Designing a minibinder against a KTSC domain-containing protein

The target was a KTSC domain-containing protein from Marinobacter.

Target sequence: MKEHEIRARREENRVDSVKIVRSPSNAHEWVILFKDIEGKTFFLISDDDHVCSYPNLDATVEALDALGFARAEVLF

Starting binder sequence: NEEEEEIKEKIAKRILFSFLEYLLNSEKPSKKELKKFFKKFLEVVKGSKKMIEKVKKGLRQIGKILKKLGFEEAVKIFEEFIKAFNEKVN

The predicted pose of the binder on its target:
Amino acid sequence: MKEHEIRARREENRVDSVKIVRSPSNAHEWVILFKDIEGKTFFLISDDDHVCSYPNLDATVEALDALGFARAEVLF
Amino acid sequence: NEEEEEIKEKIAKRILFSFLEYLLNSEKPSKKELKKFFKKFLEVVKGSKKMIEKVKKGLRQIGKILKKLGFEEAVKIFEEFIKAFNEKVN
Repeated sequence: MKEHEIRARREENRVDSVKIVRSPSNAHEWVILFKDIEGKTFFLISDDDHVCSYPNLDATVEALDALGFARAEVLF
Repeated sequence: NEEEEEIKEKIAKRILFSFLEYLLNSEKPSKKELKKFFKKFLEVVKGSKKMIEKVKKGLRQIGKILKKLGFEEAVKIFEEFIKAFNEKVN
């Protein structure tokens, strides 16, 4: 799900939860999982159609803050 | 060569994310879809010990994520998948 799509869903109160997990392709990186109110799970996708991954939690939190999220659950 | 390995790594990454997304959105993963993913993993690792180890690590990470999220049924199916994959590539 691209940035503009997730912003729209957040503003409409259609995002149920936000989770931060380690990347399945590189355990030293983090990825963001959104779950909508219908129970479907999506990755955050960049404009060039890659799953957004982050080198540390600081960068991950900054990305979520820029999208307007107030909280997320981190799974180690 | 390096270009061919980079292409394989990108393909493996895409399969790993797609597989995780499939498992997270499936109450009951289908045997047909699991066979498709199994074939894709075998194709991307064919003839490369480096790629076999990368895919094994990625699959272990998916298993950890599923366990932490409490997807107990998916964990059982996934453990059978990993066992079969490891037997095939050893």

All structures and effects described here were computed by a prediction model rather than measured, and real binding may differ.

1. The swap L20->Y was predicted to weaken binding greatly relative to the starting design. Leucine 20, in the binder's first helix, lay against the target's P24 and F43. Tyrosine kept those partners and reached target V21 as well, but binder K68, in the third helix, lost contact with target L75. The larger, more polar side chain may have fitted this hydrophobic patch poorly and shifted the rest of the binder. Leucine was retained.

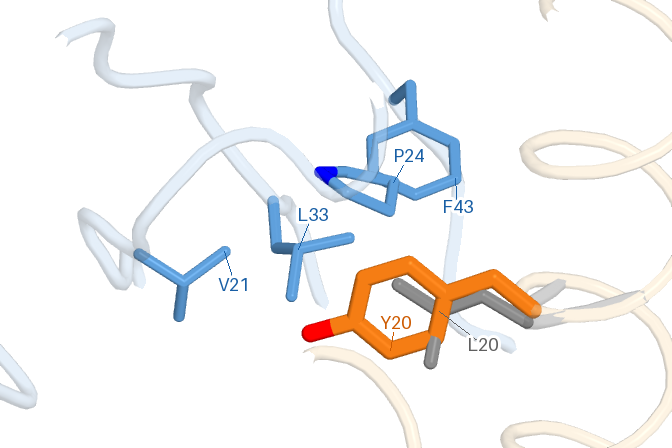
L20->Y beside target V21, P24, L33 and F43, with the old side chain in gray, the new one in orange and target residues in blue. The close-ups each come from a single predicted structure, whose polar contacts are dashed; the text counts only contacts that most of the models share.

2. With F17->H/N25->D, both in the first helix, the design was expected to be a much weaker binder. F17 had rested against target P24, V31, F43 and V51. Histidine gained a hydrogen bond to target S25 but lost V31. Aspartate preserved the hydrogen bond from position 25 to the backbone of target T41, while its packing moved from T41 to target K40. Elsewhere, binder E21 gained a hydrogen bond to the target's F43 backbone, and binder L16 and K68 lost target P24 and L75, respectively. The new hydrogen bonds apparently did not repay the lost packing, and neither swap was kept.

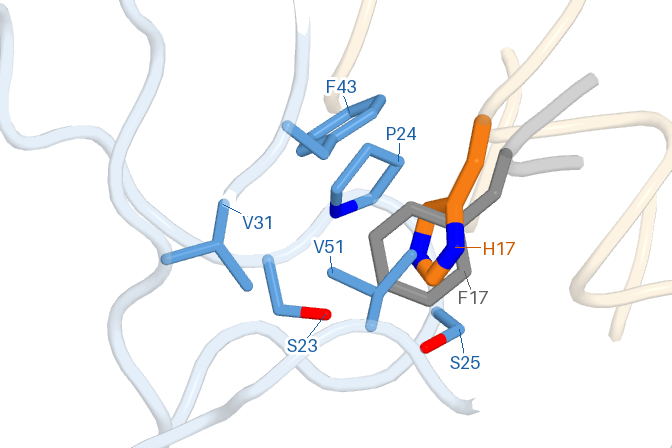
F17->H with target P24, S25, V31, F43 and V51.

3. I65->T, in the third helix, was predicted to strengthen binding. Both isoleucine and threonine touched V21 on a target strand, so the contacts did not explain the gain. Threonine is branched like isoleucine but smaller and more polar, and it may have sat more comfortably there. This became the best design so far.

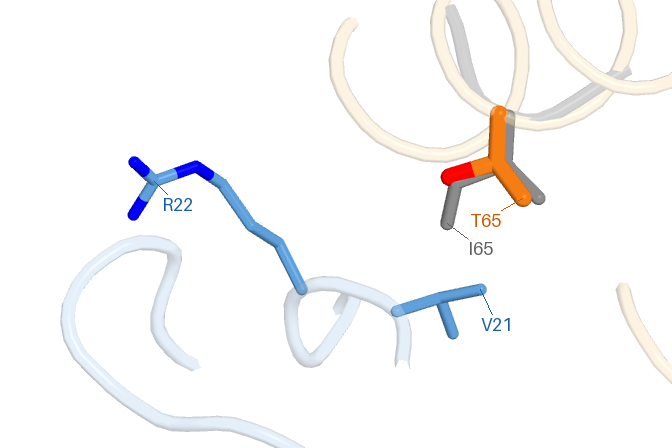
I65->T next to target V21 and R22.

4. E21->G was predicted to be tolerated, scoring about level with the best design so far. The glutamate had leaned on target F43, which glycine only grazed. Removing the side chain at so little cost suggested that this contact contributed little, even though other binder residues also gathered around F43. E21 stayed in place.

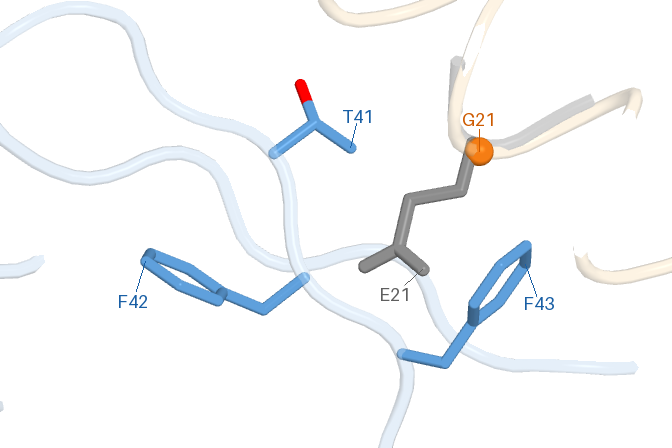
E21->G near target T41, F42 and F43.

5. Predicted binding was essentially unchanged by K28->E/E43->K. Binder position 28 lay in a loop and binder position 43 in the second helix, and neither made lasting contact with the target before or after. These opposite charge reversals also left the net charge the same. The pair was not carried forward.

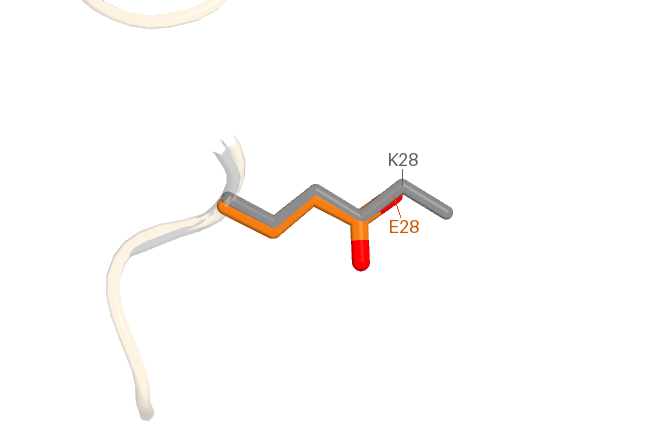
K28->E, with no target residue close enough to be drawn.

6. The combination F17->L/Q61->P/K68->E was predicted to be severely damaging. The model could no longer place the binder reliably, so the new contacts were unknown. Leucine removed the aromatic ring that had met target P24, V31, F43 and V51. Proline, which tends to disrupt helices, entered the third helix where Q61 had touched target R22 and P24. Glutamate reversed the charge of a lysine that had contacted target L75 and F76. Any of these could have been responsible, and all were discarded.

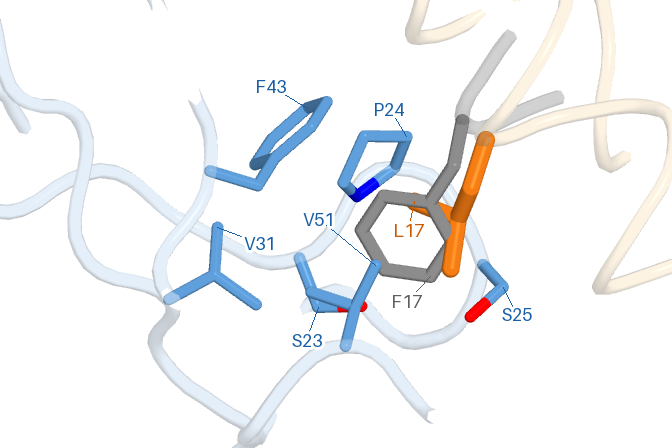
F17->L with target P24, V31, F43 and V51.

7. L16->V/F17->Q/K54->R was predicted to diminish binding sharply. Valine still touched target P24, as leucine had, and arginine in the third helix merely brushed target S25. Glutamine at position 17 formed a hydrogen bond to S25 and kept target V51, but gave up P24, V31 and F43. Binder I62 also lost P24. As in design 2, a polar residue at 17 had traded hydrophobic packing for a hydrogen bond. That was a plausible cause, although the swaps were not tested separately, and none was kept.

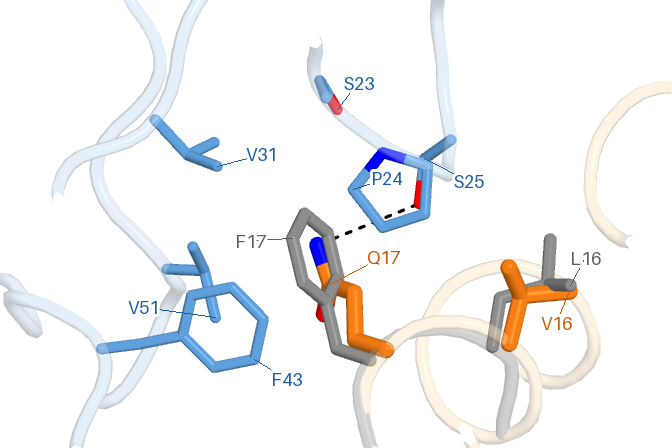
F17->Q/L16->V beside target P24, S25, V31, F43 and V51.

8. The design carrying E2->R/K68->L was expected to be a stronger binder. Position 2, at the start of the first helix, had no persistent target contact as either residue. At position 68, lysine had lain against target L75 and F76 and hydrogen bonded to the F76 backbone. Leucine gave up that bond but kept both partners. A nonpolar side chain may have suited these hydrophobic residues better, though a contribution from R2 could not be excluded. Both swaps joined T65 in the best design so far.

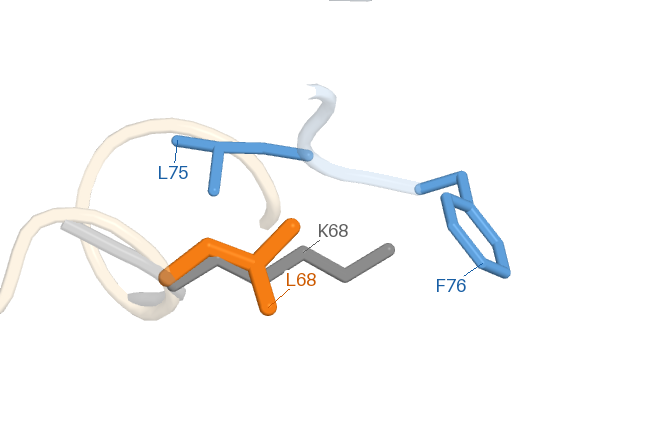
K68->L against target L75 and F76.

9. F17->W/N25->T was predicted to weaken binding drastically, and no dependable arrangement of the complex emerged. Tryptophan is aromatic but may have been too bulky for the space that phenylalanine filled among target P24, V31, F43 and V51. Threonine, being shorter than asparagine, may have been unable to reach the backbone of target T41. Neither explanation could be checked, and F17 and N25 remained.

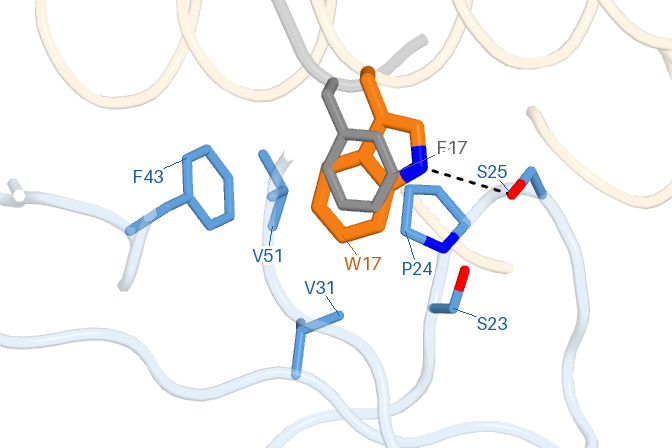
F17->W among target P24, V31, F43 and V51.

10. Predicted binding was greatly reduced by L16->T/N25->D/Q61->Y. Again the binder's position on the target was too uncertain to give contacts. Threonine put a smaller, polar group where L16 had met target P24, and tyrosine put a large ring where Q61 had met target R22 and P24. Aspartate added a charge at the position that bonded to target T41. Disturbing two neighbors of P24 at once may have been costly, but the cause was unresolved and the design was set aside.

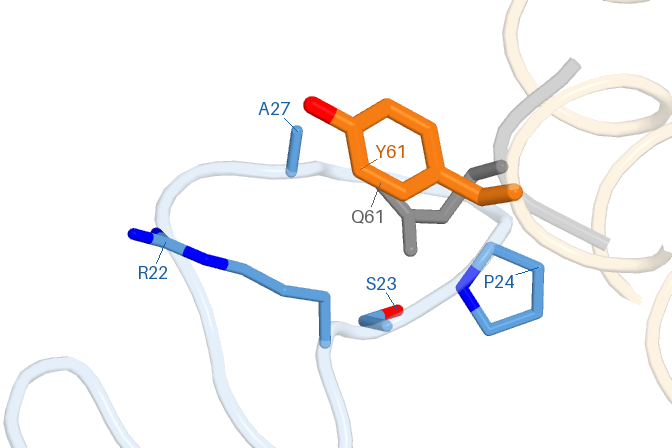
Q61->Y near target R22, S23, P24 and A27.

11. L16->T/N25->K/L69->Y gave what was expected to be a far weaker binder. Threonine still touched target P24, and tyrosine in the third helix kept leucine's partners, target K19 and L75. Lysine, however, lost the hydrogen bond to the target's T41 backbone and scarcely reached that residue. Binder F17 gained target S25 while binder I62 lost P24, suggesting a shift in how the helices sat. The missing hydrogen bond may have contributed, but no one swap could be blamed. All were dropped.

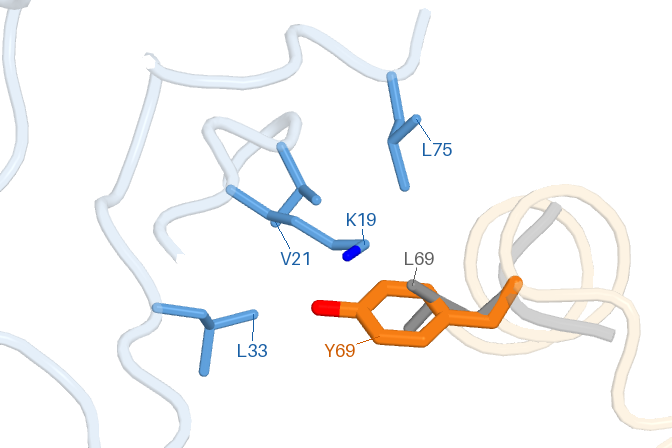
L69->Y with target K19, V21, L33 and L75.

12. On its own, L24->F was predicted to be highly damaging. Leucine 24, in the first helix, sat against L33 and T41 on the target's strands, and phenylalanine touched the same residues. The contacts alone therefore did not account for the loss. A broad, rigid ring may have fitted this surface less well than a branched aliphatic side chain, echoing the result at binder position 20. L24 was retained.

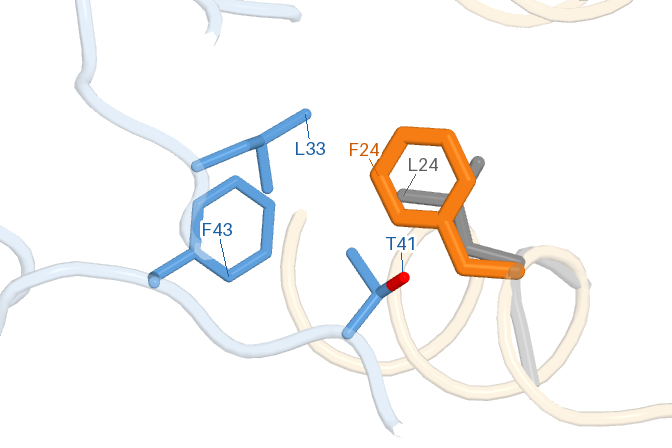
L24->F beside target L33, T41 and F43.

13. E21->D/N86->V/K88->E left predicted binding about the same. The shorter aspartate made only glancing contact with target T41 and F43, in place of glutamate's firmer contact with F43. Positions 86 and 88, in the fourth helix, did not engage the target in either form. The result agreed with design 4 that position 21 was permissive, and the best design so far was unchanged.

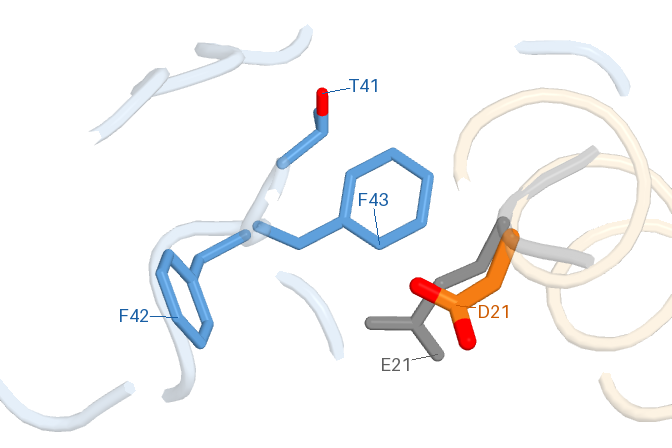
E21->D near target T41, F42 and F43.

14. K54->H/A74->H was predicted to boost binding. Histidine 54, in the third helix, came into faint contact with target S25, where lysine had made no consistent contact. Position 74, in the fourth helix, stayed off the interface. So light a touch hardly explained the gain, and the effect may have been indirect. Both histidines were carried into the best design so far.

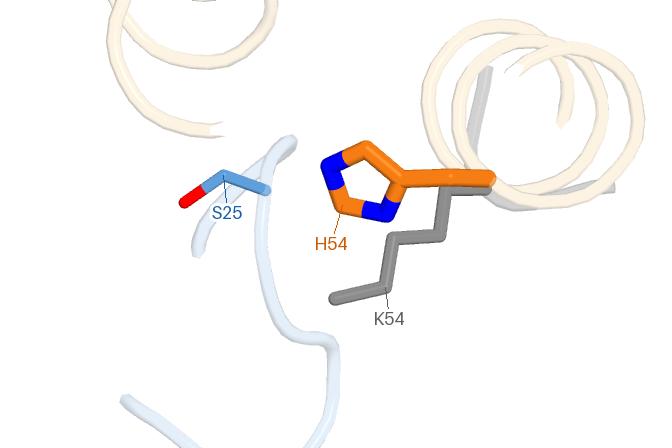
K54->H near target S25.

15. F19->L/K28->E/F71->M was predicted to be advantageous. None of these binder positions, 19 in the first helix and 28 and 71 in loops, held a contact with the target before or after, so the interface offered no explanation. Replacing two phenylalanines with more flexible hydrophobic residues may have adjusted the binder's own packing. K28->E had been part of a neutral pair in design 5, but its role here was unknown. All three swaps entered the best design so far.

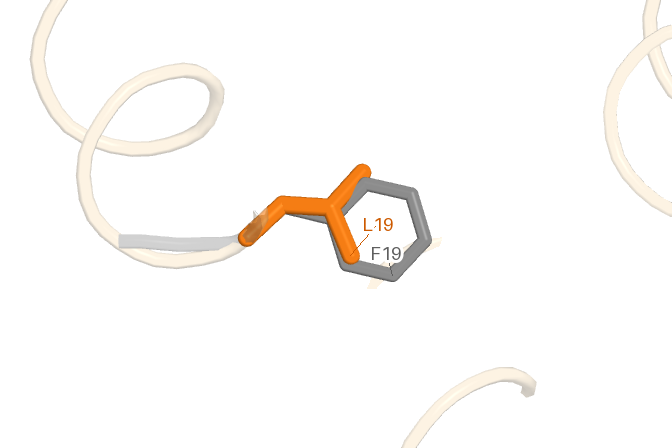
F19->L, with no target residue close enough to be drawn.

16. L68->T was predicted to weaken binding. Leucine had spanned target L75 and F76, whereas the shorter, more polar threonine reached only L75. This single swap suggested that position 68 benefited from a side chain long enough to cover both residues. Leucine was kept.

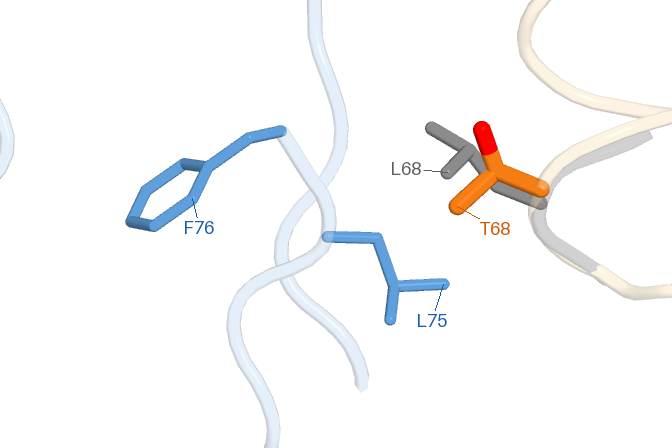
L68->T beside target L75 and F76.

The best design overall was design 15, which was expected to be a much stronger binder than the starting design and had a confidently modelled interface. It carried E2->R/F19->L/K28->E/K54->H/I65->T/K68->L/F71->M/A74->H.

Final binder sequence: NREEEEIKEKIAKRILFSLLEYLLNSEEPSKKELKKFFKKFLEVVKGSKKMIEHVKKGLRQIGKTLKLLGMEEHVKIFEEFIKAFNEKVN

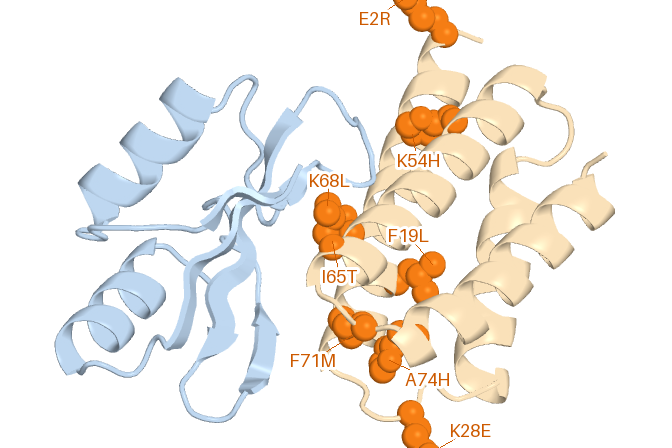
The whole final complex, with the target in pale blue, the binder in pale orange and the side chains that differ from the start as orange spheres.

For this target, the predictions favored a largely hydrophobic interface carried by the binder's first and third helices. Target P24 was its center, surrounded by binder L16, F17, L20, Q61 and I62, with K13 and L16 meeting the adjacent target S25. Phenylalanine was favored at position 17, where it also covered target V31, F43 and V51. Every design that replaced it was predicted to bind much more weakly, although each included other swaps. The same caution applied to L16, Q61 and N25, whose amide hydrogen bonded to the backbone of target T41.

The clearest preferences came from single swaps. The predictions favored leucine over the aromatic residue tried at both 20 and 24, threonine over isoleucine at 65 against target V21, and leucine over threonine at 68 against target L75 and F76. Binder L69 completed that end of the interface at target K19 and L75, while position 21 tolerated smaller residues. The changes to avoid, on these predictions, were bulky rings in place of the interface leucines, a shortened side chain at 68, and swaps that gave up hydrophobic packing around target P24 and F43 in return for a hydrogen bond.